# Nanobody variants against an archaeal DUF3227 domain-containing protein

Target sequence: MNSANFDDLVSQSVTEAMSEILGTNTWKAINFFFDTKTAARKPEAFATLLDKMFGLTSKVLQRKIGEILLGKVGSVQQSSNNLDFRQSLQLAKARFPMPSLSGQLKS

Starting nanobody, numbered sequentially along the chain: QVQLQESGGGLVQAGGSLRLSCTTSGFPFSDLILSWFRQAPGEEREFVGAIVGFMGKTDYADSVKGRFTISRDNAKNTFYLQMNSLKTEDTAVYYCAAGLNILNIYTGNPEYWGQGTQVTVSS

Here is the predicted structure of the unmutated complex.
């Protein structure tokens, strides 16, 4: 598996979750309001945006994003009860593959 | 209960400009997702544009991009549609609308609607 930037994995997980829950056409119509490329860098702001844009549906979306993200980093637990986006991202980052010290570490 | 009141409609020559206003009450303005729709005779109501109040980020239908601008004045609980370079096909009743969930806006089912204001563009 090619080493992927963690921010890109988060962006992909958001896109997949939104497409799955909302439908591809609906996500295409509204994705302009979301900067998925920076969701990993500003996770609290992104979660707040989901809350304000989707109300109660935000909790379902955050859980789905987390499930997909944790699956991409090889986590075995799919029952991530009540994890919000920020909590899921924190767990996923701790599990993100570390290929070699010379290849993926930024100094 | 949210109330919306439009103003600023009228008759204008093609190539001209109009500014519509929509004043809101009954809910915190910054928490509303605010939008404009229009309906020409014999057609279904169509999305024109939206502003997410707490972000100030705007989106527009392709047919009006570059010609129409949505802005807001939080102190007045009012948002605007500035319409420039008007064309005869812009003739419609224009509605402001508000919602609490972005899905309702983009499915054409915002929770709250204004009464509508007529815009007529003559050649």
């Amino acid at each position: 598996m090619n080493s992927a930037n963690f921010d890109d994995l988060v962006s992909q997980s958001v896109t997949e979750a939104m497409s799955e829950i909302l439908g591809t056409n609906t996500w295409k119509a509204i994705n302009f309001f979301f900067d998925t490329k920076t969701a990993a860098r500003k996770p609290e702001a992104f979660a707040t945006l989901l809350d304000k844009m989707f109300g109660l549906t935000s909790k379902v979306l955050q859980r789905k994003i987390g499930e997909i993200l944790l699956g991409k980093v090889g986590s075995v637990q799919q029952s991530s009860n009540n994890l919000d986006f920020r909590q899921s991202l924190q767990l996923a980052k701790a599990r993100f593959p570390m290929p070699s010290l010379s290849g993926q570490l930024k100094s | 209960q949210v109330q919306l009141q439009e103003s600023g409609g009228g008759l204008v020559q093609a190539g001209g400009s109009l500014r519509l206003s929509c004043t809101t009450s009954g809910f915190p303005f910054s928490d509303l997702i605010l939008s404009w729709f229009r309906q020409a005779p014999g057609e279904e109501r169509e999305f024109v544009g939206a502003i997410v109040g707490f972000m100030g980020k705007t989106d527009y239908a392709d047919s009006v991009k570059g010609r129409f601008t949505i802005s807001r004045d939080n102190a007045k609980n009012t948002f605007y549609l500035q319409m420039n370079s008007l064309k005869t096909e812009d003739t419609a009743v224009y509605y402001c609308a508000a919602g609490l969930n972005i899905l309702n806006i983009y499915t054409g089912n915002p929770e709250y609607w204004g009464q509508g204001t007529q815009v007529t563009v003559s050649s």

All structures and binding effects here are computational predictions, with no experimental measurements behind them.

## Ile102Gly and Tyr106Trp

Following Ile102Gly and Tyr106Trp in CDR3, the nanobody is predicted to bind less tightly than the start, which remains the incumbent. Its Ile102 sits against target Ile30, Phe33, Met53 and Phe54, while its Tyr106 covers target Ala29, Ile30 and Phe33. The mutant has no reliable pose. Glycine probably leaves a hydrophobic gap, although the larger tryptophan may share the blame.

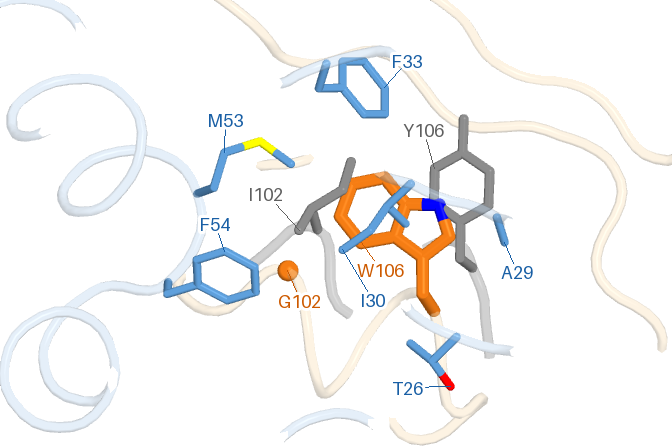
Ile102Gly and Tyr106Trp, with old side chains gray, new ones orange, and target residues including Ile30, Phe33 and Met53 blue. In every panel, a dashed line is a polar contact in that particular model; the description keeps to bonds found in a majority of the models.

## Val52Gln

With Val52Gln installed, the nanobody is expected to be an inferior binder, so valine stays. This CDR2 residue touches target Phe33 and Met53, and the mutant cannot be placed with confidence. A longer, polar side chain plausibly fits poorly against these greasy neighbors.

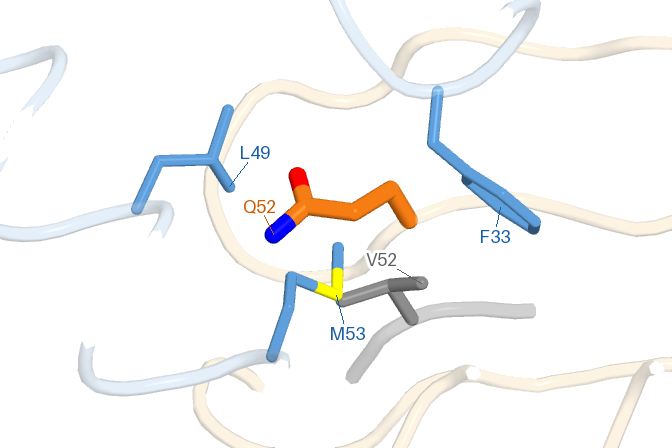
Val52Gln beside target Phe33, Leu49 and Met53.

## Phe54Glu and Thr58Tyr

With Phe54Glu and Thr58Tyr in CDR2, the modelled hold on the target loosens, and the incumbent stands. Binder Phe54 lies against target Leu49, Lys52 and Met53, whereas binder Thr58 only grazes target Phe32 and Phe33. The new pose is uncertain. Glutamate could in principle pair with the lysine, but it gives up an aromatic surface that probably matters more.

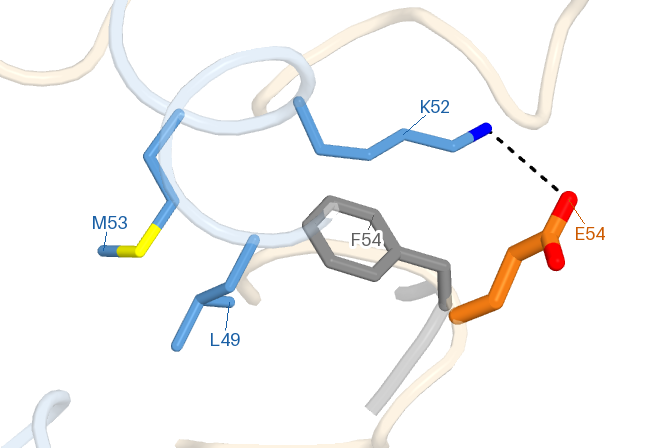
Binder Phe54Glu near target Leu49, Lys52 and Met53.

## Thr58Ala and Asp59Met

When Thr58Ala and Asp59Met are introduced into CDR2, predicted binding improves, and this mutant becomes the incumbent. Position 58 stays peripheral, and methionine meets target Phe33 as aspartate did. Elsewhere, binder Tyr106 trades target Phe33 for Thr26. A nonpolar thioether should suit an aromatic ring better than a carboxylate does, though neither replacement is tested alone.

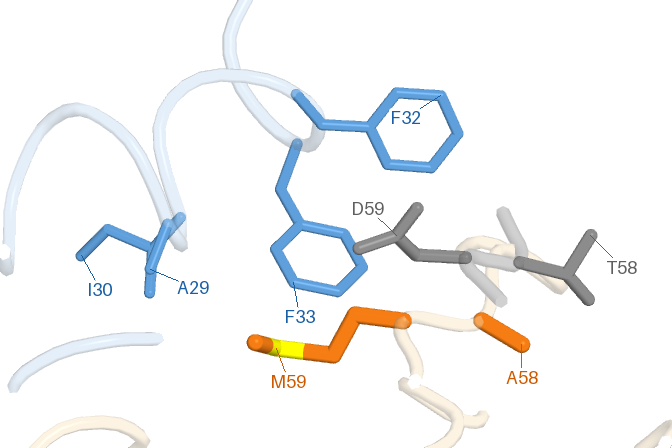
Thr58Ala and Asp59Met with target Ala29, Ile30, Phe32 and Phe33.

## Phe54Leu and Ile102Tyr

After Phe54Leu and Ile102Tyr, computed binding is far worse than the incumbent's, and both are dropped. The original residues, in CDR2 and CDR3, both contact target Met53, with Ile102 also reaching target Ile30 and Phe54. No dependable complex emerges. Tyrosine may crowd that site while leucine covers less surface than the ring it replaces.

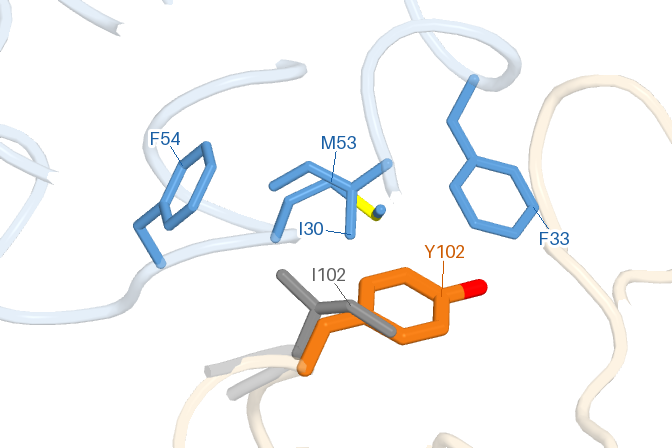
Ile102Tyr overlaid on the earlier design's pose, with target Ile30, Phe33, Met53 and Phe54.

## Asn101Phe

Following Asn101Phe, the complex shows impaired binding in the prediction, so asparagine is retained. This CDR3 residue rests on target Phe54 and hydrogen bonds to its backbone. A phenyl ring cannot make that bond, which is a likely explanation, although the mutant's placement is unresolved.

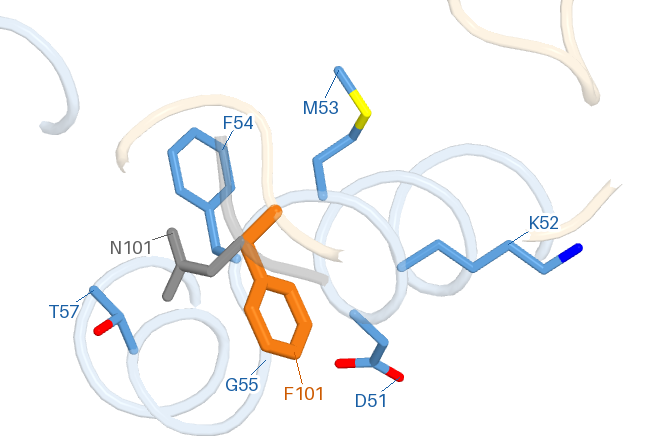
Asn101Phe near target Met53, Phe54, Gly55 and Thr57.

## Met55Trp and Leu100Tyr

Following Met55Trp and Leu100Tyr, the nanobody is expected to bind less tightly, leaving the incumbent in place. Met55 in CDR2 touches target Phe33, and Leu100 in CDR3 skims target Lys52, Met53 and Gly55. The larger rings may be hard to accommodate, but without a trustworthy pose the cause stays open.

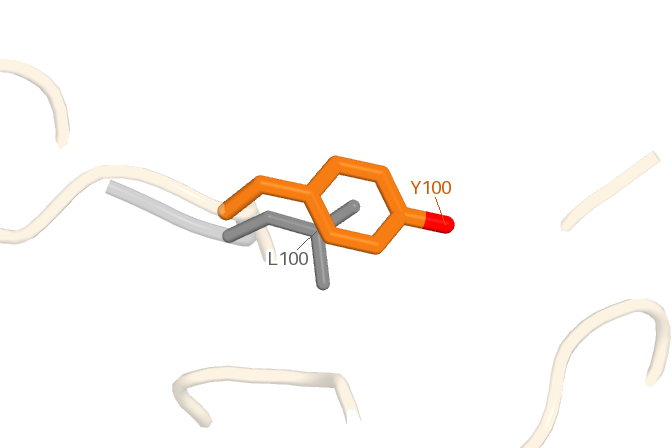
Leu100Tyr, with no target residue close enough to be drawn.

## Val52Trp and Lys57Trp

With Val52Trp and Lys57Trp installed in CDR2, the nanobody is predicted to be a far inferior binder, and neither is kept. Its Val52 contacts target Phe33 and Met53, while its Lys57 lies along target Phe32 and Phe33 and hydrogen bonds to the Phe32 backbone. The mutant finds no convincing orientation, perhaps because the indoles overfill the space and disrupt that bond.

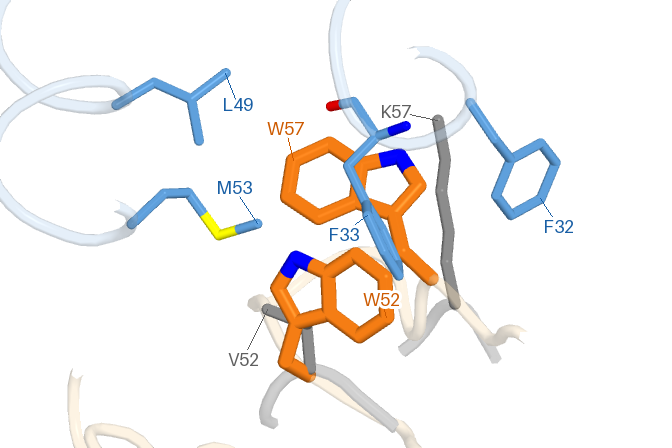
Val52Trp and Lys57Trp overlaid on the earlier design's pose, with target Phe32, Phe33, Leu49 and Met53.

## Leu103Val

With Leu103Val in CDR3, the predicted hold on the target tightens, giving a new incumbent. Valine keeps leucine's contacts with target Leu22 and Phe54 and adds target Thr26, which binder Tyr106 now releases. The shorter side chain seems to nestle more neatly against these helical residues.

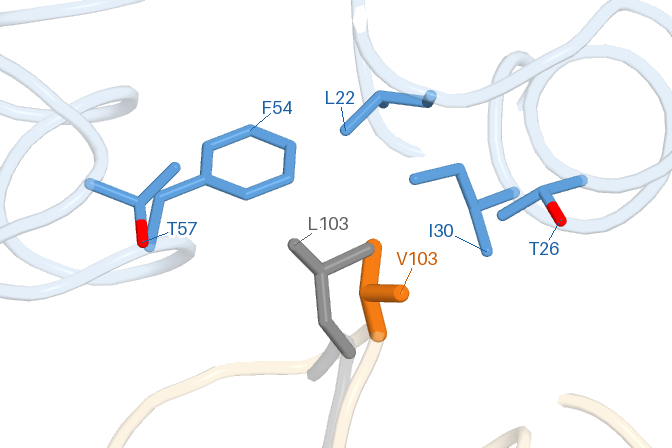
Leu103Val among target Leu22, Thr26 and Phe54.

## Ile102Leu

When Ile102Leu is introduced into the incumbent, computed binding is greatly weakened, so isoleucine stays. Leucine preserves the contacts with target Ile30, Phe33 and Met53, including the backbone hydrogen bond to Met53, but loses target Phe54. Because the side chains are isomers, this points to shape: moving the branch outward apparently spoils a close fit.

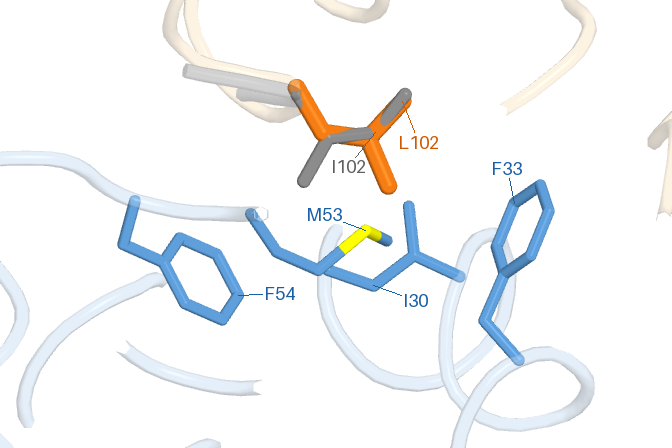
Ile102Leu against target Ile30, Phe33, Met53 and Phe54.

## Val103Ser and Tyr106Asp

After Val103Ser and Tyr106Asp, modelled binding is much worse than the incumbent's, and the pair is discarded. Binder Val103 contacts target Leu22, Thr26 and Phe54, and binder Tyr106 covers target Ala29. The mutant's contacts cannot be assigned reliably. Burying a hydroxyl and a charge on this largely nonpolar surface would probably carry a desolvation cost.

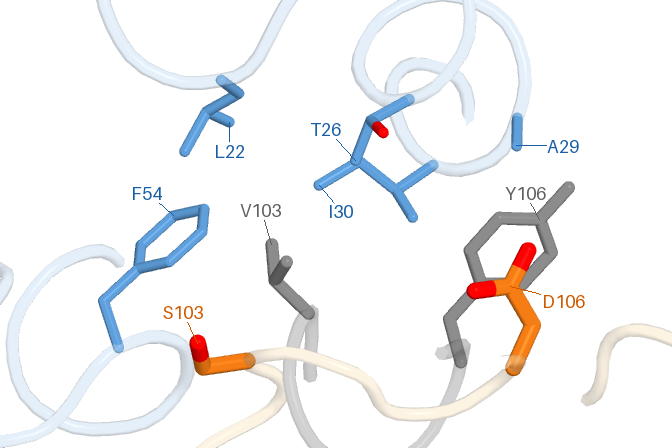
Val103Ser and Tyr106Asp overlaid on the earlier design's pose, with target Leu22, Thr26, Ala29 and Phe54.

## Gly53Pro and Met55Leu

Following Gly53Pro and Met55Leu in CDR2, the complex shows improved predicted binding, and both join the incumbent. Position 53 makes no lasting target contact before or after, and leucine touches target Phe33 and Leu49 just as methionine does. The contacts therefore do not explain the gain. Proline may stiffen the loop, and leucine has less flexibility to lose on binding.

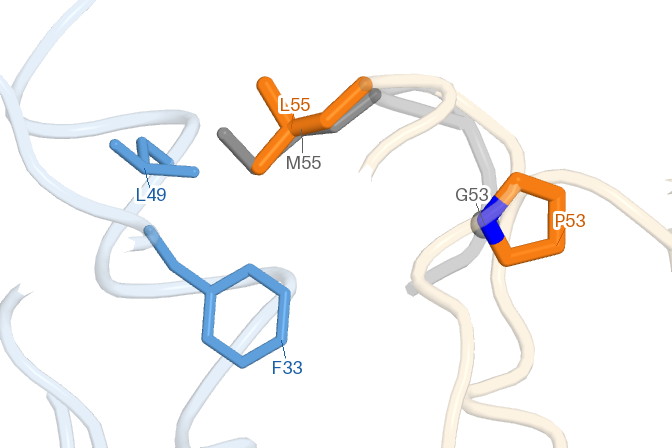
Gly53Pro and Met55Leu with target Phe33 and Leu49.

## Ile33Val and Tyr106Ala

Following Ile33Val in CDR1 and Tyr106Ala in CDR3, the nanobody is predicted to bind far less tightly, so the incumbent holds. Valine loses isoleucine's steady contact with target Met53. Where tyrosine rests on target Ala29, alanine merely brushes Ala29 and Ile30. A backbone hydrogen bond between binder Leu100 and target Gly55 also disappears. Both replacements appear too short, though their effects cannot be separated.

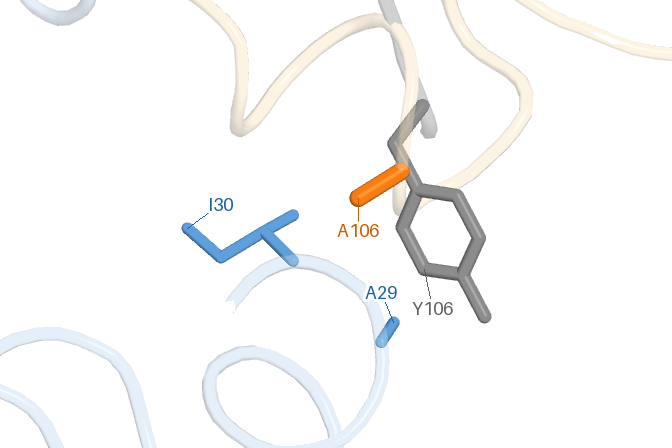
Tyr106Ala beside target Ala29 and Ile30.

## Val52Leu and Asn101Asp

With Val52Leu and Asn101Asp installed, the nanobody is expected to be a much poorer binder, and neither carries forward. Leucine still meets target Phe33 and Met53. Aspartate keeps asparagine's contact with target Phe54 and hydrogen bond to target Thr57, but loses the bond to the Phe54 backbone, plausibly because its side chain lacks a donor. Binder Leu55 also leaves target Leu49, and binder Ile102 leaves target Phe33, so added bulk at 52 may be displacing its neighbors.

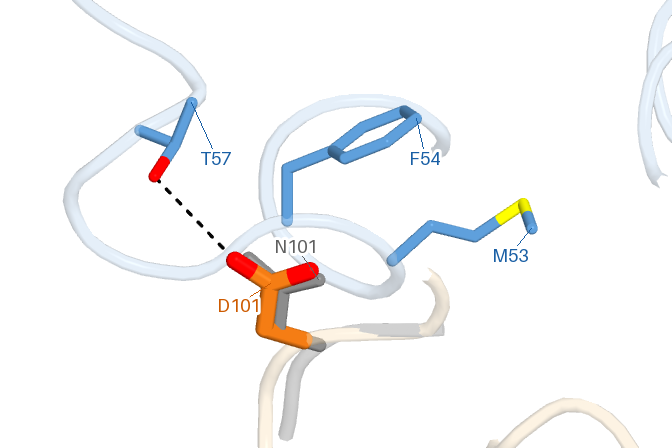
Asn101Asp with target Met53, Phe54 and Thr57.

## Val103Ile and Tyr106Trp

With Val103Ile and Tyr106Trp, the computed hold on the target loosens, and the incumbent is unchanged. Isoleucine retains target Leu22 and Phe54 but misses Thr26, while tryptophan touches target Ala29 as tyrosine does. The hydrogen bonds from binder Leu100 to target Gly55 and binder Asn101 to target Thr57 are lost, suggesting that the extra volume shifts CDR3.

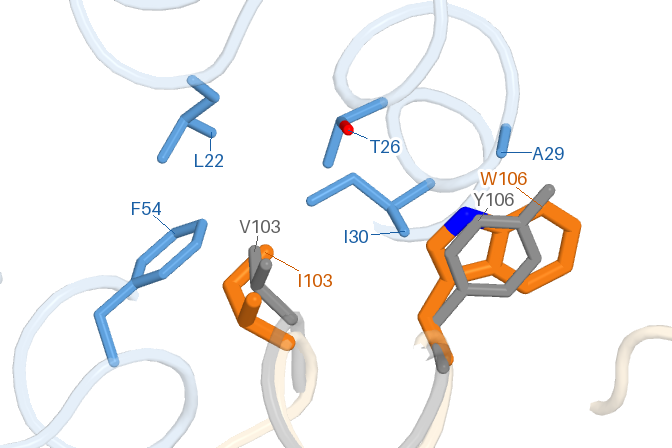
Val103Ile and Tyr106Trp near target Leu22, Thr26, Ala29 and Phe54.

## Met59Ile and Val103Leu

When Met59Ile and Val103Leu are introduced, predicted binding is weakened, and both are set aside. Isoleucine keeps target Phe33 and adds Phe32, while leucine cedes target Thr26 to binder Tyr106. The CDR3 hydrogen bonds to target Gly55 and Thr57 vanish again. This agrees with the earlier preference for valine at 103, leaving the effect of Met59Ile unclear.

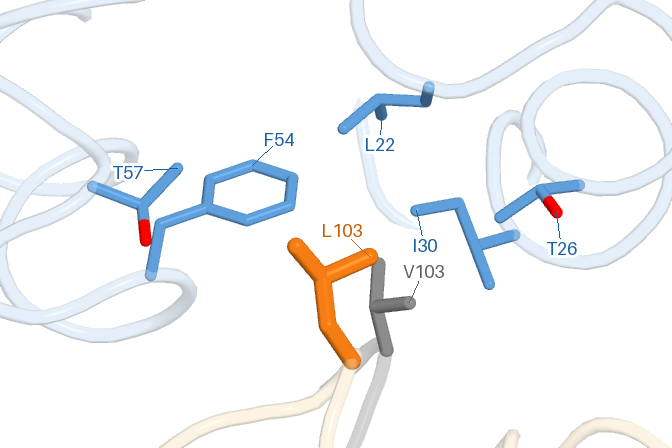
Val103Leu among target Leu22, Thr26, Phe54 and Thr57.

## The resulting design and what this target wants

The best design carries Gly53Pro, Met55Leu, Thr58Ala, Asp59Met and Leu103Val. It is predicted to bind far better than the start, with a confidently modelled interface.

Final sequence: QVQLQESGGGLVQAGGSLRLSCTTSGFPFSDLILSWFRQAPGEEREFVGAIVPFLGKAMYADSVKGRFTISRDNAKNTFYLQMNSLKTEDTAVYYCAAGLNIVNIYTGNPEYWGQGTQVTVSS

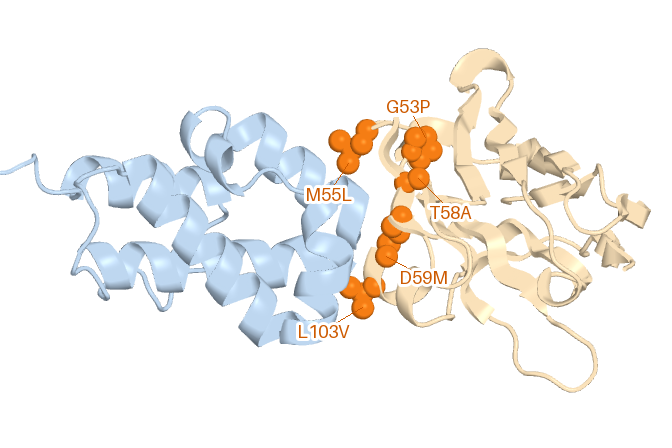
The whole final complex, with the target pale blue, the binder pale orange and side chains that differ from the start as orange spheres.

The predictions favor closely fitted nonpolar side chains on the helical surface around target Phe33, Met53 and Phe54. In CDR3, single replacements support isoleucine at 102, compact valine at 103 and hydrogen-bonding asparagine at 101. Tyr106 looks worth keeping, although it is only ever changed alongside another residue.

In CDR2, they favor small, nonpolar Val52 and, on the evidence of paired replacements, Pro53 with Leu55, Ala58 with Met59, aromatic Phe54, and Lys57, which bonds to the target backbone. From CDR1, Ile33 reaches target Met53, and Asp31 forms a modelled salt bridge with target Lys52 whose contribution is untested.

The predictions argue against putting polar or charged groups in place of hydrophobic contacts, trimming side chains until they no longer reach, and adding aromatic bulk: every mutant that introduces a new aromatic side chain fares worse than its incumbent.